The target was a tetratricopeptide repeat-containing protein from Actinomycetes.

Target sequence: MLQRQVGNRYWQAHTWDSLGYAHHRLGQQSEAIRCYHHALALWREAAERYYEATTLTHLGDSHRAAGAPGLAQRAWRRALAVLELLGHPDAAQLRDRLHTAPEGLP

Starting nanobody (VHH), numbered sequentially along the chain: QVQLQESGGGTVQPGGSLKLSCSAAPERTSSILDMGWFRQAPGQEREFVAGIDWRTGGAYYADSVKGRFTISRDNAMNAVYLQMNSVKAEDTAVYYCAAPVARRLGGTLSTEDYWGQGTQVTVSS

Co-folded model of the target and the binder:
């Protein structure tokens, strides 16, 4: 394994996620989504399941902002599945988000 | 455009502690995405050490330093710190501060990676 390349890709994945968020905040959702997919590819290569889930959550937020609620729900459910496999406490917060998603509810 | 200035390097005994600092001065149309530390030992390639997500303050670490090093930030000063505890001989290296910065030009973001000049850390028995 090339440890130095893994460490650089780890840094790069975090940076792609941060850039995606910057685009998201500017309303540039197509650019945000592209950034998040770059981060996701790097997370999967590095086997970083928790950070994969955090970026999937961000991806869902951008899909919702882009008017694609089906894609948002898919991204959030994939993030939740990862967090549940990890037994991570963040799963509870994401479950709550899915239950209060914009179509509505109570 | 962005100037990174490191400080705090020096000689420390194995098991000892040292704190590195780095500050940045980005332009008003620029925003720091992350800040962090890399290191390079003689004859080796530069490797990632620790980073921090500038929006959330979330810290992340290379496996080789988890539990021993802590990265932190001061948003007001655009500064990042690396607290090095329980240092080992293999921590000897030049430590570089790094900051990917997003610059808004019109409606477009572009990114540039900025690097400091490095500060030497030597762990000597």

Every structure and every change in binding described here was predicted by computation, and none was measured.

## Mutant 1: Position 60

Binder Tyr60, in CDR2, was changed to Arg. The tyrosine had rested against Tyr10, Trp11 and His14 of the target.

The mutant ranked far lower than the starting design, which remained the template for further edits. It could not be placed reliably on the target. A flexible, charged side chain was probably a poor substitute for a flat ring among these aromatic residues.

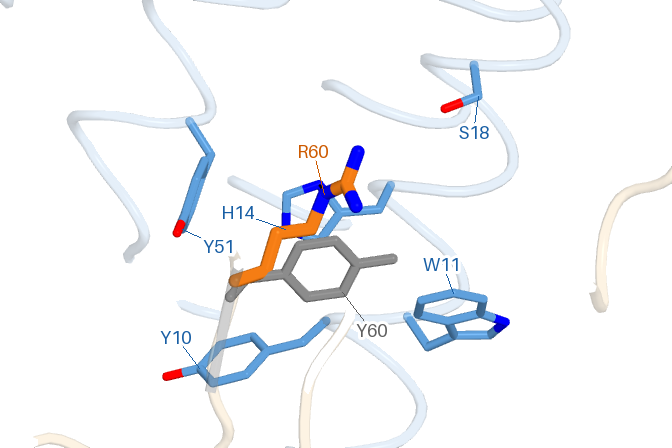
Binder Tyr60 to Arg near target Tyr10, Trp11 and His14, with the old side chain gray, the new one orange and target residues blue. Only one of the repeated predictions is pictured each time, with dashes for its possible hydrogen bonds; the description keeps to bonds found in a majority of the models.

## Mutant 2: Positions 51, 55 and 60

Three edits were made in the binder's CDR2: Gly51 to Val, Arg55 to Asp and Tyr60 to Glu. Gly51 had grazed target Trp11, Arg55 had leaned on target Tyr21, and Tyr60 had covered the aromatic patch.

This combination ranked far below the template and gave no dependable binding geometry. Losing the ring at position 60 may have sufficed, as in mutant 1, although the other edits could have contributed.

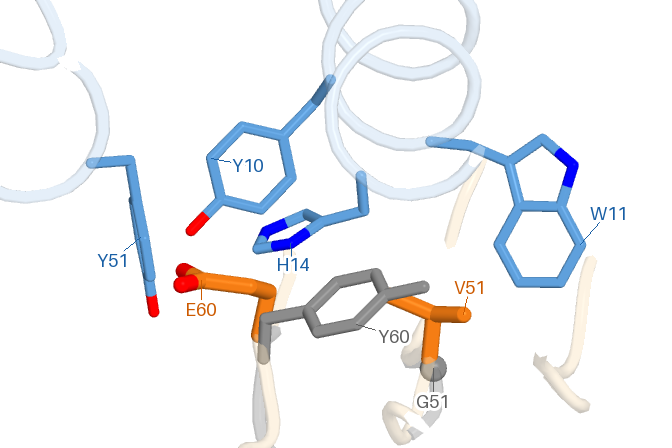
Binder Tyr60 to Glu and Gly51 to Val, overlaid on the template's pose beside target Tyr10, Trp11 and His14.

## Mutant 3: Positions 34, 53 and 55

The binder edits were Asp34 to Ile in CDR1, with Asp53 to His and Arg55 to Lys in CDR2. Asp34 had touched target Trp11 and hydrogen-bonded to target Ser18. Asp53 had sat near the like-charged target Asp17, and Arg55 against target Tyr21.

The result ranked far lower, and its placement was uncertain. Isoleucine cannot make a side-chain hydrogen bond, which might have outweighed any relief of charge repulsion, but the three effects could not be separated.

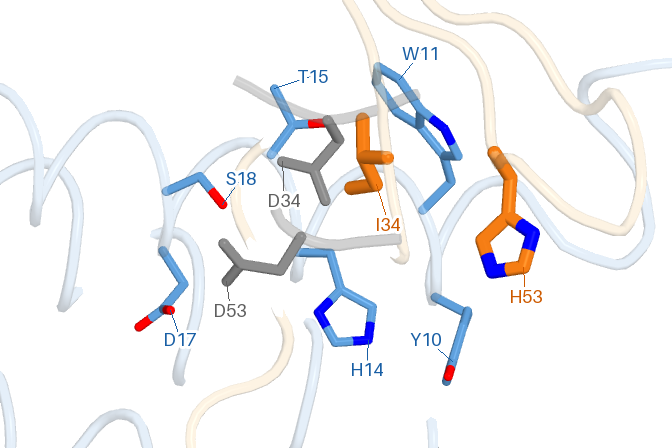
Binder Asp34 to Ile and Asp53 to His, with target Trp11, His14, Asp17 and Ser18.

## Mutant 4: Position 33

Binder Leu33 to Ala shortened a CDR1 side chain that had lain against target Ser18 and Leu19.

With this single edit, the design ranked far lower. No convincing complex emerged, suggesting that the leucine supplied nonpolar contact with the helix that a methyl group could not replace.

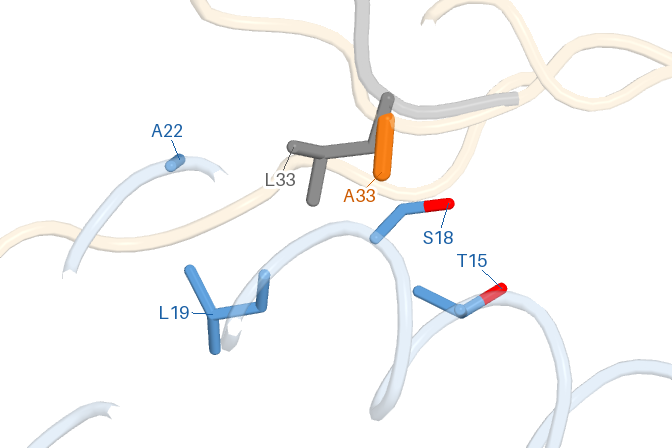
Binder Leu33 to Ala, overlaid on the template's pose near target Ser18 and Leu19.

## Mutant 5: Position 34

Binder Asp34, the CDR1 residue that touched target Trp11 and hydrogen-bonded to target Ser18, was changed to His.

The mutant ranked higher and became the template. His34 kept both interactions, added contact with target His14 and hydrogen-bonded to that residue's backbone. An imidazole probably suited the site because it offers both a flat face and polar nitrogens. Elsewhere, binder Gln44 and Glu47 reached target Arg4, binder Asp53 no longer lay close to target Asp17, and binder Phe48 lost contact with target Tyr10.

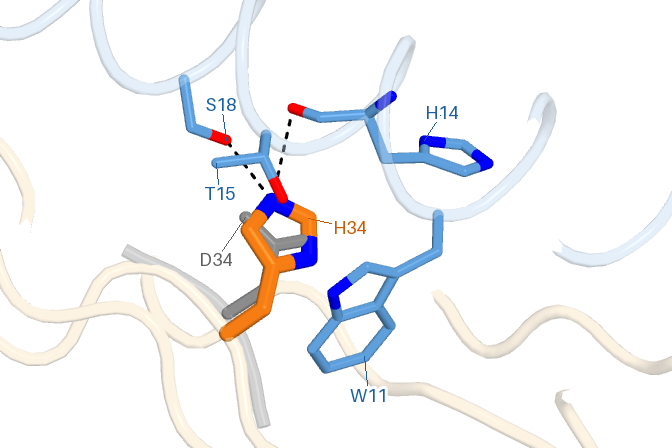
Binder Asp34 to His among target Trp11, His14, Thr15 and Ser18.

## Mutant 6: Position 98

Binder Ala98 to Pro altered a CDR3 residue that made only glancing contact with target Trp11.

It ranked far below the new template, without a trustworthy pose. Such a slight contact hardly explained the result. Proline, which restricts the backbone and lacks an amide hydrogen, may have distorted the base of the loop.

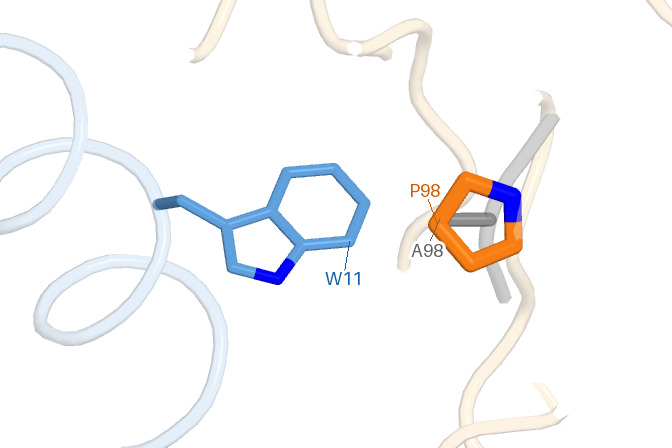
Binder Ala98 to Pro, overlaid on the template's pose beside target Trp11.

## Mutant 7: Position 100

Binder Pro100 to Trp enlarged a CDR3 residue that had sat against target Trp11 and Thr15.

This mutant ranked lower. Trp100 reached target Leu2, Thr15 and Leu19 but not Trp11, and the binder shifted. Despite some new contacts, binder His34 lost its bond to the target His14 backbone, and binder Leu33 parted from target Leu19. The indole was probably too bulky for the original arrangement.

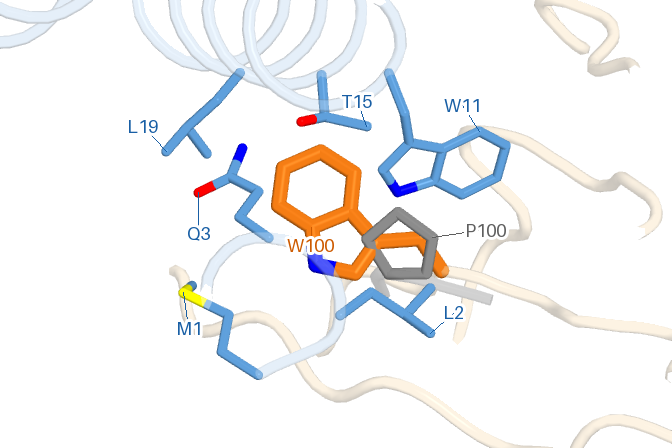
Binder Pro100 to Trp, with target Leu2, Trp11, Thr15 and Leu19.

## Mutant 8: Positions 28, 100 and 113

The binder received Arg28 to Ile in CDR1, and Pro100 to Ala and Asp113 to Glu in CDR3. Of the old residues, only Pro100 had steadily touched the target, at Trp11 and Thr15.

The combination ranked higher, and all three edits joined His34 in the template. Ala100 kept only the Trp11 contact, Glu113 hydrogen-bonded to the same tryptophan, and Ile28 found no lasting partner. Binder Phe48 regained target Tyr10, while binder Thr111 picked up target Thr15. Glutamate's extra methylene plausibly brought its carboxylate within reach, and alanine may have let the loop settle, but no edit could be credited alone.

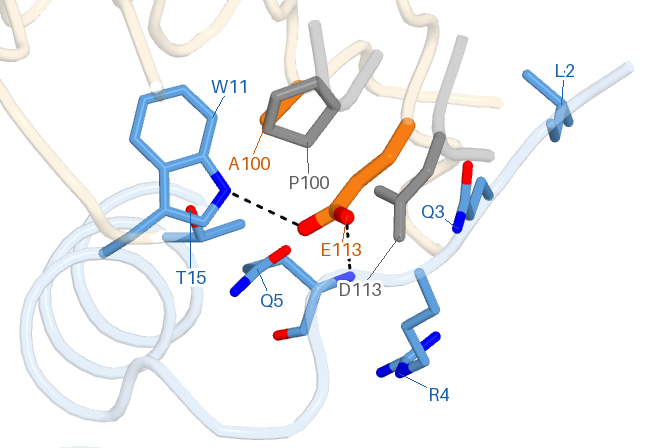
Binder Pro100 to Ala and Asp113 to Glu near target Gln5, Trp11 and Thr15.

## Mutant 9: Position 36

Binder Gly36, a CDR1 residue that just brushed target Trp11, was changed to Met.

The mutant ranked far lower and had no well-defined position on the target. The absence of a side chain here probably left room for the tryptophan, and methionine would have filled that space.

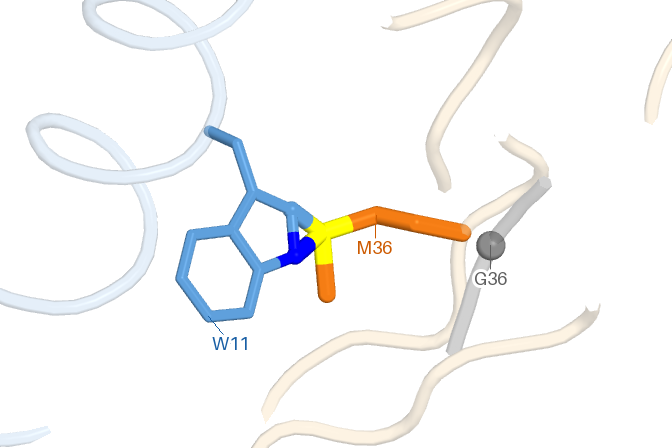
Binder Gly36 to Met beside target Trp11.

## Mutant 10: Positions 100, 109 and 110

The binder's CDR3 took the edits Ala100 to Pro, Leu109 to Trp and Ser110 to Gln. Ala100 had contacted target Trp11. Leu109 had nestled among target Leu19, Ala22 and His23, its backbone hydrogen-bonded to His23, while Ser110 had skimmed Leu19.

Together they ranked far lower. Pro100 regained target Thr15 and Gln110 remained peripheral, but Trp109 lay against target His23 and Leu26, away from Leu19 and Ala22. Binder His34 traded its bonds to target His14 and Ser18 for one to Thr15. The large ring may have fitted poorly where leucine had sat, though it was not tested alone.

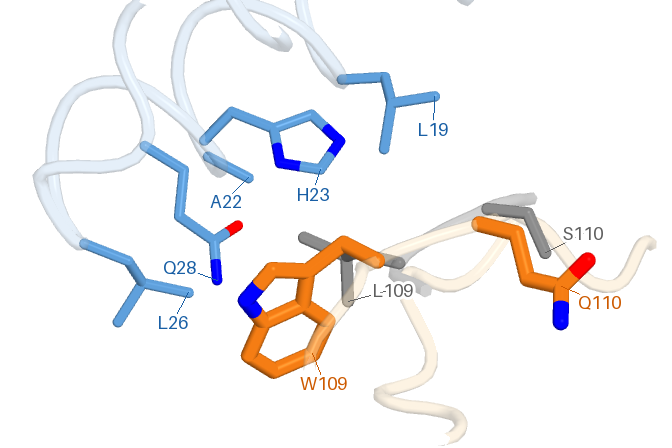
Binder Leu109 to Trp and Ser110 to Gln, with target Leu19, Ala22, His23 and Leu26.

## Mutant 11: Positions 55, 100 and 111

Binder Arg55 to Ser was combined with Ala100 to Met and Thr111 to Val. On the target, Arg55 had touched Tyr21, Ala100 had touched Trp11, and Thr111 in CDR3 had spanned Thr15 and Leu19.

This design also ranked far below the template. Ser55 fell short of Tyr21, whereas Met100 added Thr15 and Val111 kept the threonine's contacts. The hydrogen bonds from binder Leu109 to target His23 and from binder Glu113 to target Trp11 disappeared. Extra nonpolar surface apparently did not compensate for losses in two loops.

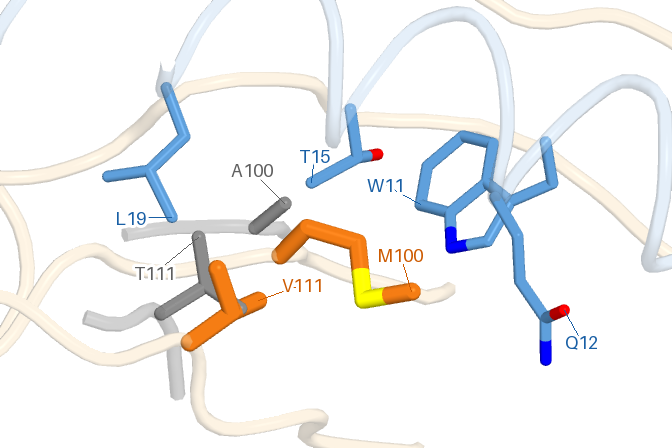
Binder Ala100 to Met and Thr111 to Val near target Trp11, Thr15 and Leu19.

## Mutant 12: Positions 53, 55 and 104

The binder edits were Asp53 to Glu, Arg55 to Ile and, in CDR3, Arg104 to Gln. Arg55 had rested on target Tyr21, while Asp53 had only grazed target Ser18, and Arg104 target Leu26 and Gln28.

The mutant ranked far lower. Ile55 still met Tyr21, Glu53 stayed marginal, and Gln104 had no steady partner. Binder His34 switched its hydrogen bonds from target His14 and Ser18 to Thr15, and binder Leu109 lost its bond to target His23. The cost may therefore have arisen largely away from the edited sites.

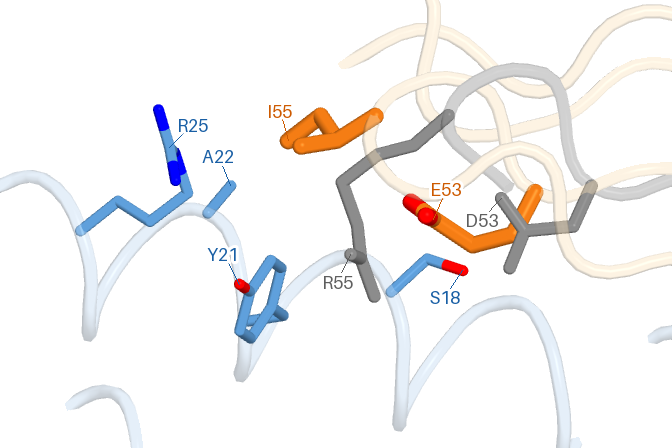
Binder Arg55 to Ile and Asp53 to Glu, with target Ser18, Tyr21 and Arg25.

## Mutant 13: Positions 55, 98 and 112

Binder Arg55 to Asp accompanied two CDR3 edits, Ala98 to Phe and Glu112 to Trp. Arg55 had contacted target Tyr21, Ala98 sat against target Trp11 in this template, and Glu112 had no regular contact.

The design ranked far lower, with a pose too uncertain to interpret. Phenylalanine might have crowded Trp11, and aspartate might have been too short for Tyr21, but neither effect was isolated.

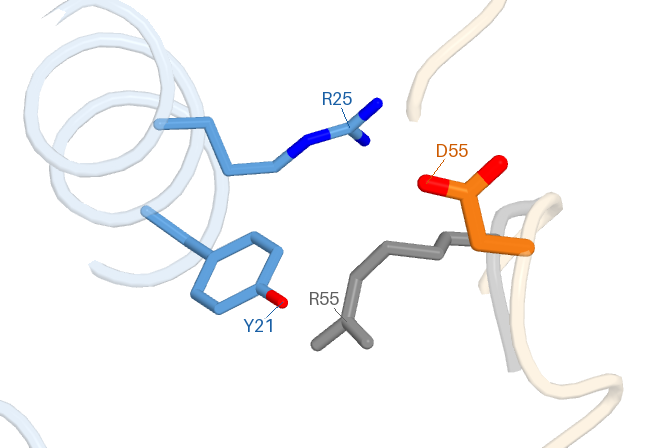
Binder Arg55 to Asp, overlaid on the template's pose near target Tyr21 and Arg25.

## Mutant 14: Positions 60, 98 and 109

The binder received Tyr60 to Trp, Ala98 to Leu and Leu109 to Val. Tyr60 had covered target Tyr10, Trp11 and His14, Ala98 had adjoined Trp11, and Leu109 had met target Leu19, Ala22 and His23.

Although each edit kept the residue's chemical class, the mutant ranked far lower. The new residues retained those contacts, except that Val109 missed Ala22. Binder His34, however, again exchanged its bonds to target His14 and Ser18 for bonds to Thr15. Added bulk around Trp11 may have displaced it.

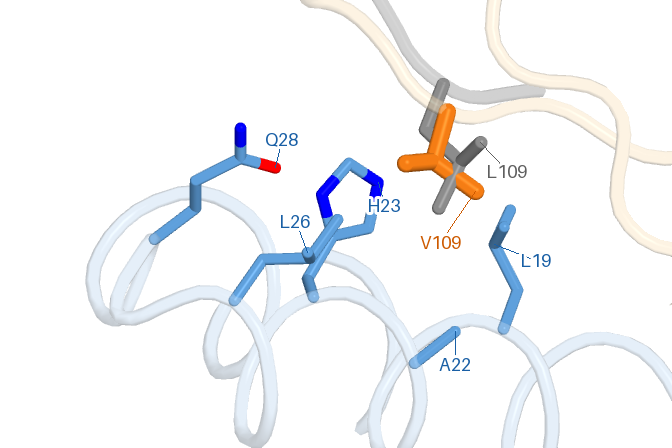
Binder Leu109 to Val among target Leu19, Ala22 and His23.

## Mutant 15: Position 55

Binder Arg55 to His was made alone, replacing the CDR2 side chain that lay against target Tyr21.

It ranked lower than the template. His55 touched both Tyr21 and target Arg25, and binder Ala100 gained target Thr15, so the contacts did not explain the decline. Arginine's long, cationic side chain may simply have suited the tyrosine ring better.

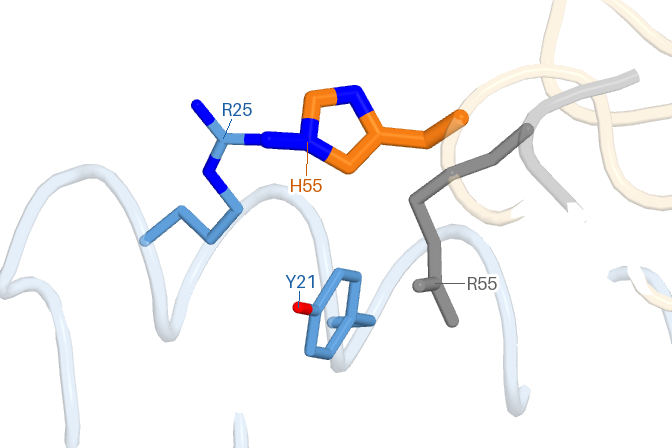
Binder Arg55 to His beside target Tyr21 and Arg25.

## Mutant 16: Positions 28, 30 and 53

The binder edits were Ile28 to Arg and Ser30 to Phe in CDR1, with Asp53 to Arg in CDR2. Neither CDR1 residue had steadily touched the target, and Asp53 had only brushed target Ser18.

The mutant ranked far lower. Arg53 nevertheless formed a salt bridge with target Asp17 and hydrogen bonds to target His14 and Ser18, while Arg28 and Phe30 remained unengaged. Binder Leu109 lost its backbone bond to target His23, but the contacts gave no clear account of so large a drop.

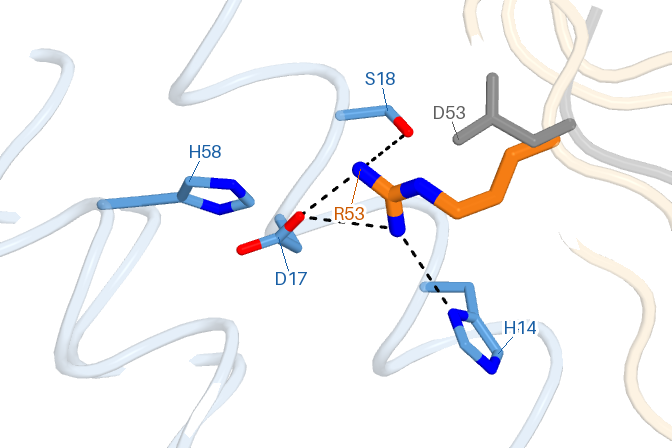
Binder Asp53 to Arg, with target His14, Asp17 and Ser18.

## The resulting design

Mutant 8 was the best design overall, carrying Arg28 to Ile, Asp34 to His, Pro100 to Ala and Asp113 to Glu. It ranked far higher than the start in predicted binding, and its interface was modelled with moderate confidence.

Final sequence: QVQLQESGGGTVQPGGSLKLSCSAAPEITSSILHMGWFRQAPGQEREFVAGIDWRTGGAYYADSVKGRFTISRDNAMNAVYLQMNSVKAEDTAVYYCAAAVARRLGGTLSTEEYWGQGTQVTVSS

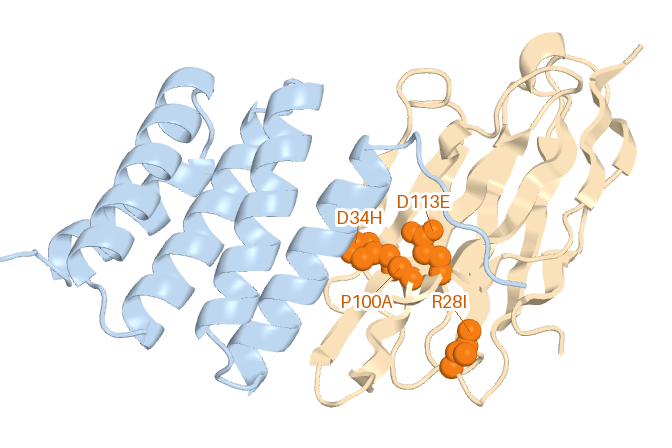
The whole final complex, with the target pale blue, the binder pale orange and side chains that differ from the start as orange spheres.

The predictions favored a binder that surrounded target Trp11 without crowding it. Binder His34, Phe38, Phe48 and Tyr60 supplied rings, Gly36, Ala98 and Ala100 stayed small, and Glu113 offered a hydrogen-bond acceptor. Histidine at position 34 was the only gain traced to a single edit, and every mutant in which its bonds moved from target His14 and Ser18 to Thr15 ranked far lower.

Farther along the target helix, the predictions favored binder Leu33 against Ser18, binder Arg55 against Tyr21, and binder Leu109 among Leu19, Ala22 and His23 with its backbone hydrogen bond intact. They disfavored a charged residue in place of binder Tyr60, a shortened side chain at 33, proline at 98 and bulk at 36 or 100. Larger residues at 98 and replacements at 53 or 109 also accompanied lower rankings, though only in combined edits. New contacts, even a salt bridge, did not raise the ranking when the established hydrogen bonds to this helix were lost.